Student: The target is the bacterial UPF0102 protein CEE37_08150.

Target sequence: MNPSTRDIGNEAEGQAAQYLQNKGYRIIVRNYRIRFAEIDIIAQKDDVLVFCEVKSSRFSGESHPEIRVGHKKQIKIAKCAQSFLVENRPSFDSCRFDIISVKLVRGETVVEHFENAFWPPDGWDD

Starting minibinder: SSEREKARRVLRRLREVADKLDREGIKDENLRRFVKNARRILKKAAKEGANSPYLQAVRIFVAALSKILFQ

Modelled complex:
Amino acid sequence: MNPSTRDIGNEAEGQAAQYLQNKGYRIIVRNYRIRFAEIDIIAQKDDVLVFCEVKSSRFSGESHPEIRVGHKKQIKIAKCAQSFLVENRPSFDSCRFDIISVKLVRGETVVEHFENAFWPPDGWDD
Amino acid sequence: SSEREKARRVLRRLREVADKLDREGIKDENLRRFVKNARRILKKAAKEGANSPYLQAVRIFVAALSKILFQ
């Protein structure tokens, strides 16, 4: 990944984090990594822990055909969430997996939040 | 249904985890809260027959606890 691409991704993640904070979420950590997986934002509102994937685009678009997380990535995100719970042992009642879309539309940033956008597939913990 | 069967399977695993906590005398407040919360959410999912994010959340809880206690 070149620095320009990383800078665009970091800006989108910052915009997603700000959006979540404006909606009353507390940001716990960004870019939580294990050796083979990463979660872009882990946030919490009330007693619900939220594992967020941030999707960004350089071009204006009117469709959301890429607002999906592939099967292999769903497995990786689930394993990463498991690692977070083991290491940090946060206080929470439930959790979910969201997608936050950050797009440029006619030069303006548009943020869309898709709650419960995906979940761990059967067999994720094999 | 398949979802109710999945919830009952997860419930059995949660009982195993809770029994291990008791046998080993583990007093970690967050782990015990995880078990308590998971049991509550699983009971709701099982009673209501929910195909819901609650079951998915509990699967993550139980998997994390199992990794801590059995690995």

Tutor: All the structures and outcomes we discuss are computed predictions, plausible but untested by experiment.

Student: Do the binder mutations Asn51Phe, Pro53Asp and Ile60Met sacrifice binding strength?

Tutor: No, predicted strength improves greatly, and this design becomes the current lead. On helix 3, Met60 keeps isoleucine's contacts with target Leu85, Phe97 and Trp124, loses Pro120, and adds Ala81, Gln82 and Cys95. Its flexible chain may fit this largely hydrophobic patch better. In the preceding loop, position 51 stays off the target, while 53 trades target Asn116 for a brush with Ser94. No mutation earns the credit alone.

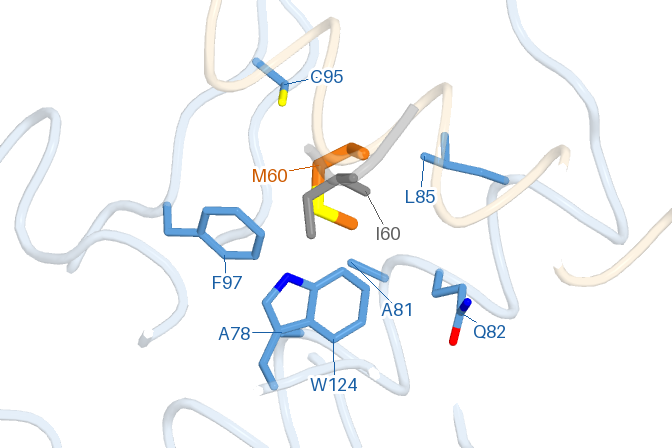
Ile60Met, old side chain gray and new orange, with target residues in blue, including Leu85, Phe97 and Trp124. Throughout, dashed lines are the polar contacts of just the one model drawn; a bond that most other predictions lack is treated as absent in the text.

Student: How does Leu55Met compare with the current lead in affinity?

Tutor: It is predicted to fall far short. Leu55, on helix 3, has no lasting target contact, and the variant cannot be placed reliably, so the cause is unclear.

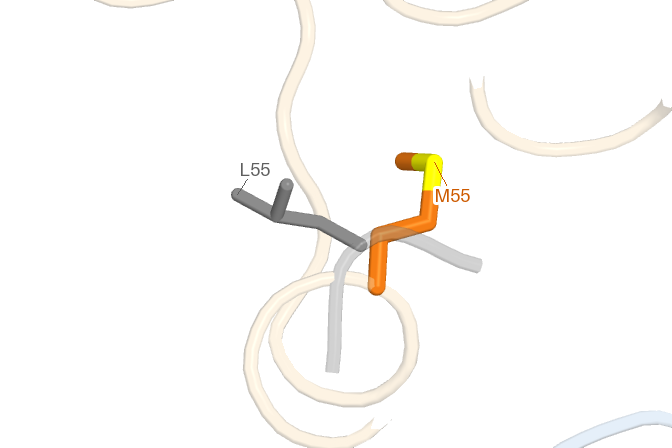
Leu55Met, with no target residue near enough to draw.

Student: Which direction does binding move with Phe61Leu?

Tutor: Upward, in the prediction, so Leu61 is kept. Both side chains reach from helix 3 to target Phe92, so that contact alone doesn't explain the gain. Elsewhere, binder Lys6 shifts toward target Trp119 and binder Arg9 meets target Asp122, while binder Asp28 loses its salt bridge to target Arg89.

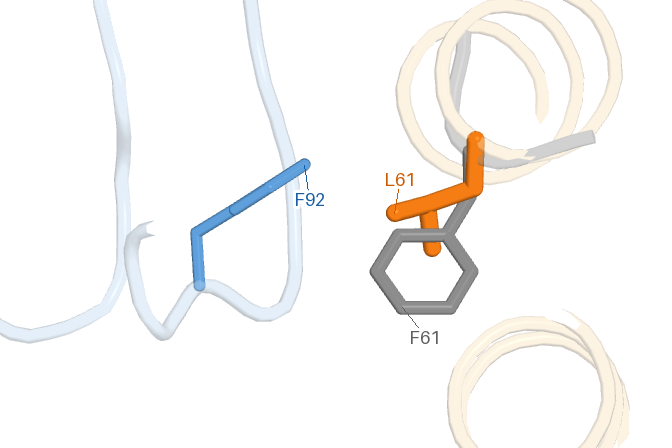
Phe61Leu beside target Phe92.

Student: Is binding impaired by Tyr54Glu with Arg59Glu?

Tutor: Yes, predicted binding is severely impaired. On helix 3, Tyr54 rests against target Asp93 and Ser94. Arg59 touches target Trp119, hydrogen-bonds to the Pro120 and Pro121 backbone, and forms a salt bridge with Asp122. Neither glutamate keeps these contacts, plausibly in part because the aspartates repel them.

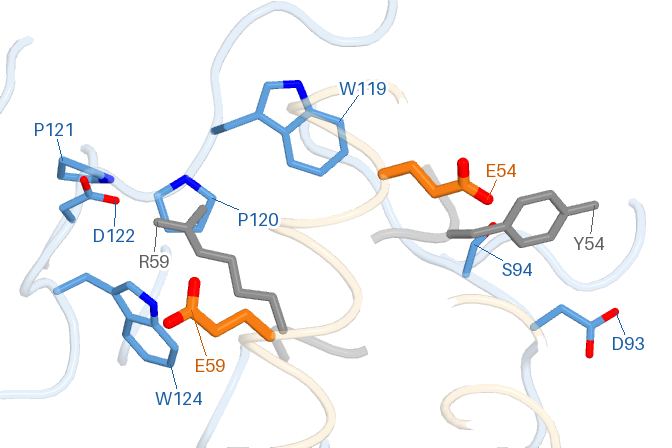
Tyr54Glu and Arg59Glu with target Asp93, Ser94, Trp119 and Asp122.

Student: Would you expect Arg4Glu to help the binder engage the target?

Tutor: No, it should hinder engagement greatly. Neither residue at this helix 1 position holds the target, so any effect looks indirect. Binder Asp53 loses a backbone hydrogen bond to target Cys95, and the charge reversal may be unwelcome near an acidic surface.

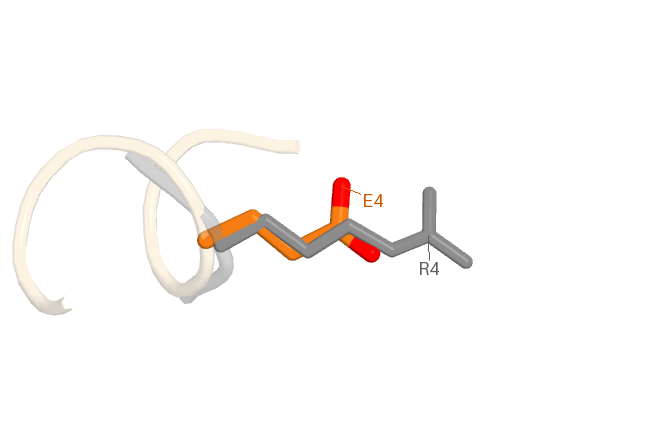
Arg4Glu, with the old binder laid onto the new pose and no target residue close enough to draw.

Student: Do Tyr54Ser, Leu55Met and Arg59Leu sacrifice binding strength?

Tutor: Yes, a great deal of predicted strength is lost. Ser54 only grazes target Asp93 and Ser94, and position 55 skims target Trp119 either way. Leu59 cannot make arginine's hydrogen bonds or salt bridge, a likely cost, though the mutations aren't separated.

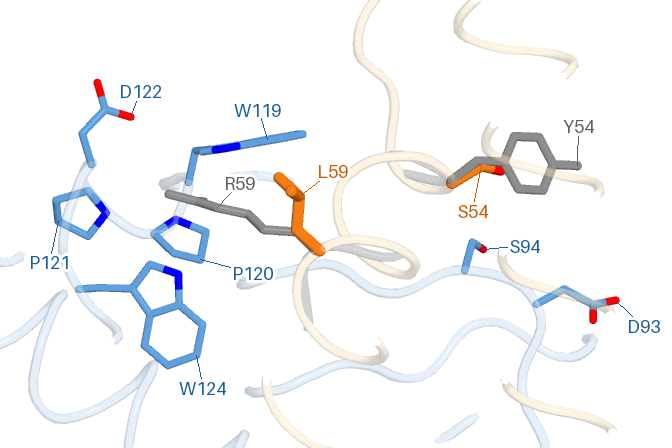
Tyr54Ser and Arg59Leu with target Asp93, Ser94, Trp119 and Asp122.

Student: How does the design with Arg13Gln, Phe34Trp and Ser52Asn compare with the current lead?

Tutor: Its computed affinity falls short. On helix 2, Trp34 extends phenylalanine's contact with target Arg89 to Leu85, Pro90 and Phe92, and hydrogen-bonds to the Pro90 backbone. But Gln13, on helix 1, loses the salt bridge to target Asp125, while loop position 52 stays marginal. A richer interface in one place needn't improve the whole.

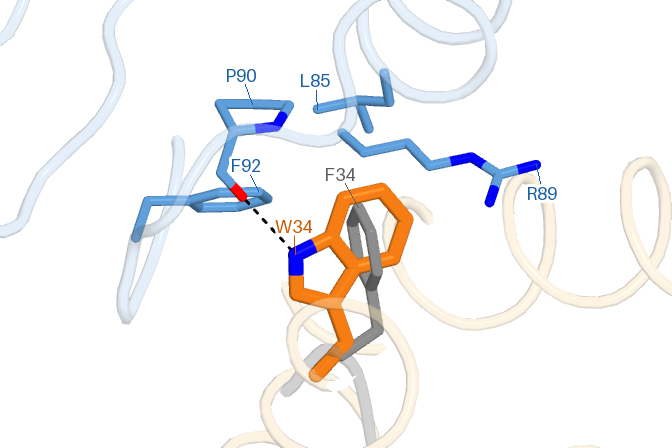
Phe34Trp with target Leu85, Arg89, Pro90 and Phe92, the old binder laid onto the new pose.

Student: Which way does binding move with Arg59His?

Tutor: Sharply downward, by prediction. Histidine leans against target Trp124 but loses arginine's links to Trp119, Pro120, Pro121 and Asp122. Being shorter and mostly neutral, it probably lacks both the reach and the charge.

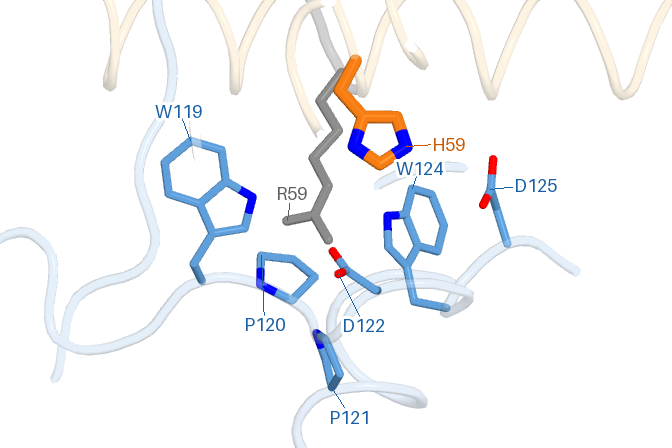
Arg59His with target Trp119, Pro120, Pro121, Asp122 and Trp124.

Student: Is binding impaired by Arg59Ala?

Tutor: Yes, heavily, in the model. No dependable pose emerges, so the new contacts are unknown, but a methyl group cannot replace arginine's polar bonds.

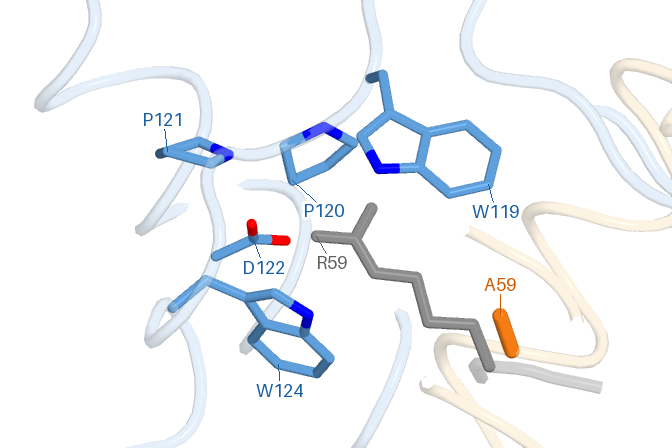
Arg59Ala laid onto the earlier design's pose, with target Trp119, Pro120, Pro121 and Asp122.

Student: Would you expect Ala57Leu with Ile68Trp to help?

Tutor: No, they should hinder engagement greatly. Position 57 moves from target Phe92 and Ser94 to Cys95, and position 68 from target Val86 to Arg89. The binder shifts, and its Arg13 loses target Asp125. The added bulk may keep helix 3 from seating as before.

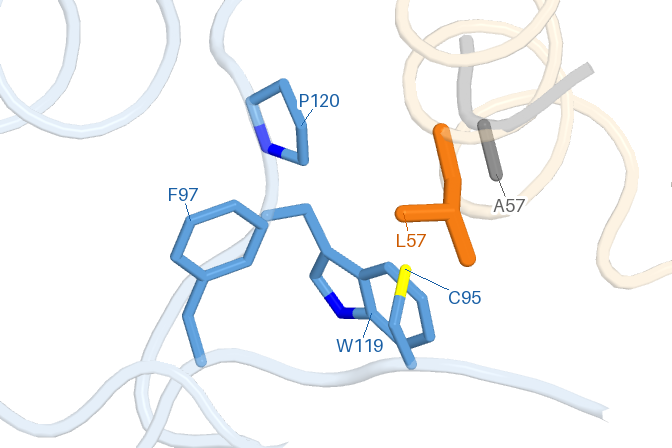
Ala57Leu with target Cys95, Phe97, Trp119 and Pro120, the old binder laid onto the new pose.

Student: Do Ser2Ile and Ala18Ile sacrifice binding strength?

Tutor: No, predicted strength improves, and both join the current lead. Neither helix 1 position engages the target before or after, so the contacts offer no explanation.

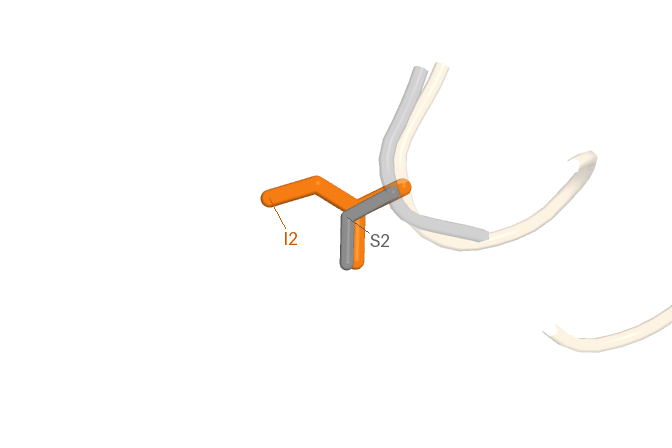
Ser2Ile, with no target residue within drawing distance.

Student: How does Asn30Gln with Leu61Phe compare with the current lead?

Tutor: It falls far short in modelled affinity. Position 30, on helix 2, still grazes target Arg89, and position 61 still meets target Phe92. Binder Arg9 loses its salt bridge to target Asp122 as binder Lys6 gains one. These changes don't readily explain so large a drop.

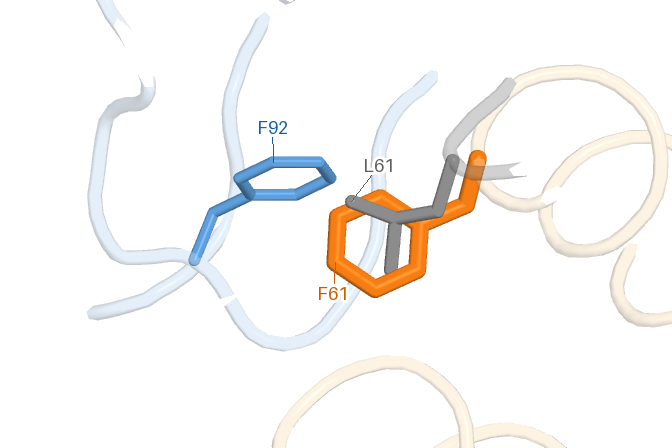
Leu61Phe beside target Phe92.

Student: Which direction does binding move with Gln56Val and Ala63His?

Tutor: Steeply downward, in the prediction. On helix 3, Val56 keeps target Cys95, Phe97 and Trp119 and adds Pro120. His63 gains a hydrogen bond to the target's Asp125 backbone, but gives up Trp124 and alanine's backbone hydrogen bond to Gln82. Binder Arg9 and Arg13 also lose their salt bridges. Histidine may crowd the site, or valine may suit the helix poorly.

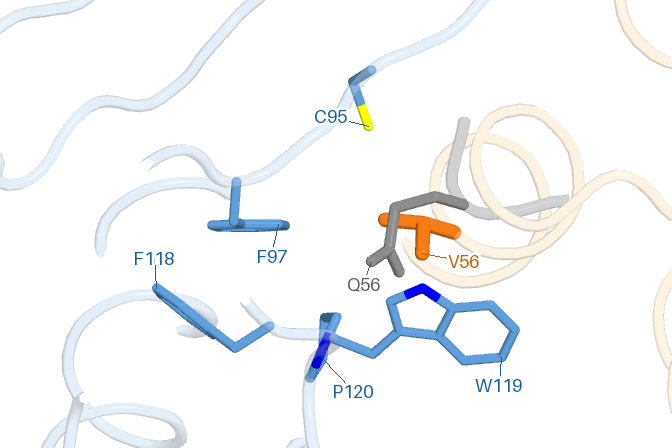
Gln56Val with target Cys95, Phe97, Trp119 and Pro120.

Student: Is binding impaired by Asn30Gln with Ile41Val?

Tutor: Not at all; predicted binding is enhanced, and both helix 2 mutations are kept. The longer Gln30 settles against target Arg89, which asparagine only grazes, and Val41 retains target Asp93. Binder Asp28 regains its bridge to Arg89 and binder Asn37 hydrogen-bonds to target Ser91, although binder Arg9 loses target Asp122. Together they may seat helix 2 better along this loop.

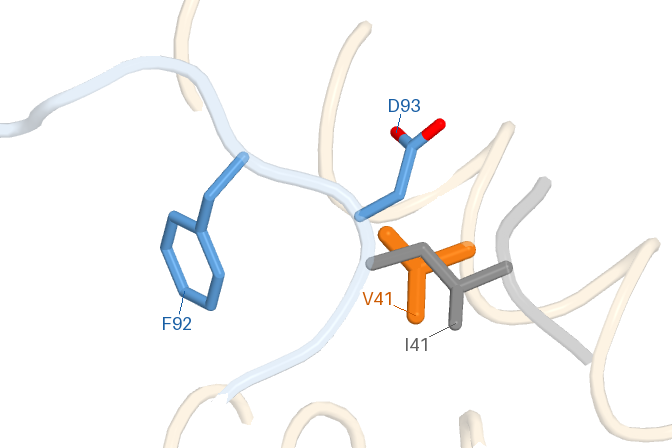
Ile41Val with target Phe92 and Asp93.

Student: Would you expect Lys36Glu with Leu61Phe to help?

Tutor: No, predicted engagement seems about the same, so the current lead stays. Position 36, on helix 2, remains off the target, and either residue at 61 meets target Phe92. Leucine's earlier advantage may therefore depend on the surrounding sequence.

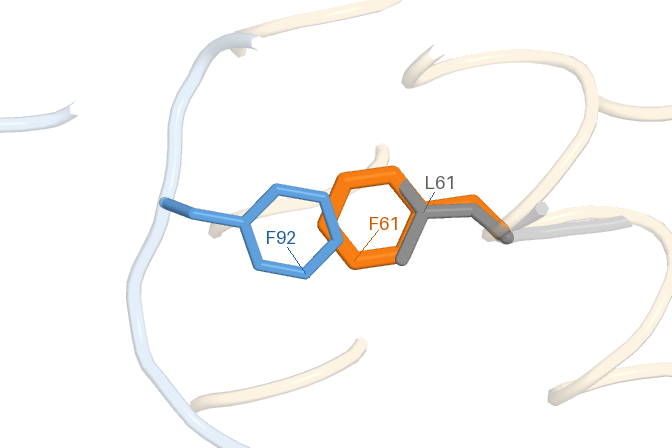
Leu61Phe next to target Phe92.

Student: Do Gln30Asn, Val41Ile and Ala64Gly sacrifice binding strength?

Tutor: Yes, predicted strength drops greatly. The two reversions loosen contact with target Arg89 and Asp93. On helix 3, Gly64 loses alanine's contact with target Leu85 and only skims Gln82 and Val86. Glycine may also destabilize the helix, but its share isn't isolated.

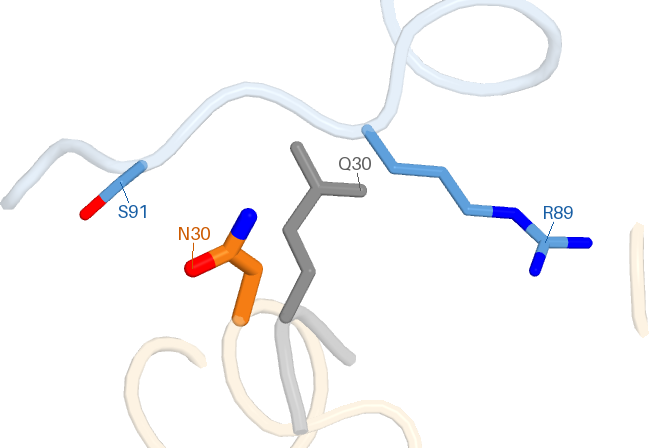
Gln30Asn with target Arg89 and Ser91, the old binder laid onto the new pose.

Student: How does Lys44Leu with Lys67Arg compare with the current lead?

Tutor: Its predicted affinity falls short. On helix 2, Leu44 still touches target Asp93 but cannot form lysine's salt bridge. On helix 3, Arg67 keeps target Val86 and adds a hydrogen bond to Ser83. The lost charge pair may outweigh that gain.

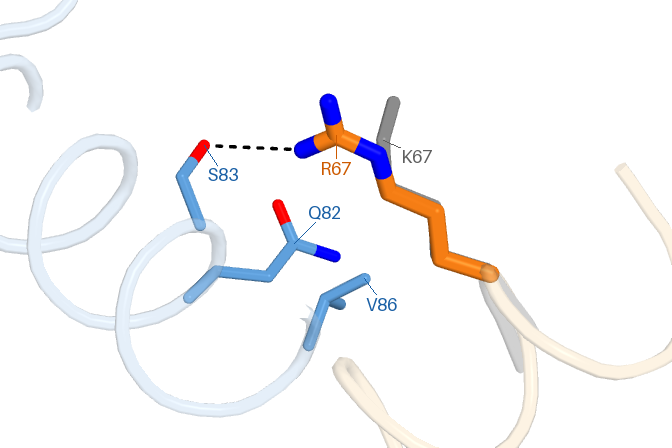
Lys67Arg with target Gln82, Ser83 and Val86.

Student: Which design comes out best overall?

Tutor: The one carrying Ser2Ile, Ala18Ile, Asn30Gln, Ile41Val, Asn51Phe, Pro53Asp, Ile60Met and Phe61Leu. It is predicted to bind far better than the starting design, with a confidently modelled interface.

Final sequence: SIEREKARRVLRRLREVIDKLDREGIKDEQLRRFVKNARRVLKKAAKEGAFSDYLQAVRMLVAALSKILFQ

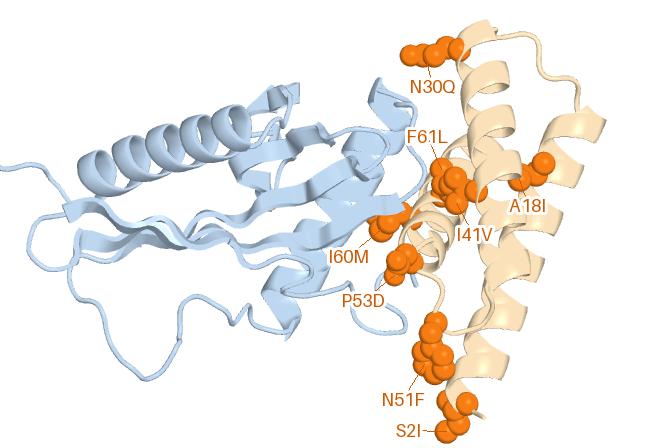
The final complex, target pale blue and binder pale orange, with side chains that differ from the start as orange spheres.

Student: What does this target want from a binder?

Tutor: The predictions favor a mostly hydrophobic face on helix 3. Flexible Met60 lies among target Leu85, Phe97 and Trp124, Leu61 meets target Phe92, and Ile68 meets target Val86. Gln56 lies along target Cys95, Phe97 and Trp119, and alanines at 57, 63 and 64 appear to let the helix sit close.

Around that face, they favor polar partners and complementary charges: binder Asp28 and Gln30 for target Arg89, binder Asn37 for target Ser91, binder Arg40 and Lys44, beside compact Val41, for target Asp93, and binder Lys6 for target Asp122. They also favor keeping binder Arg59. It isn't among the final model's main contacts, yet every design replacing it fares far worse.

They argue against Arg4Glu and Leu55Met, even though those positions have little direct contact. With less certainty, because the mutations come in groups, they also disfavor bulk at 57, 63 and 68, glycine at 64, and removing positive charges that pair with the target's aspartates.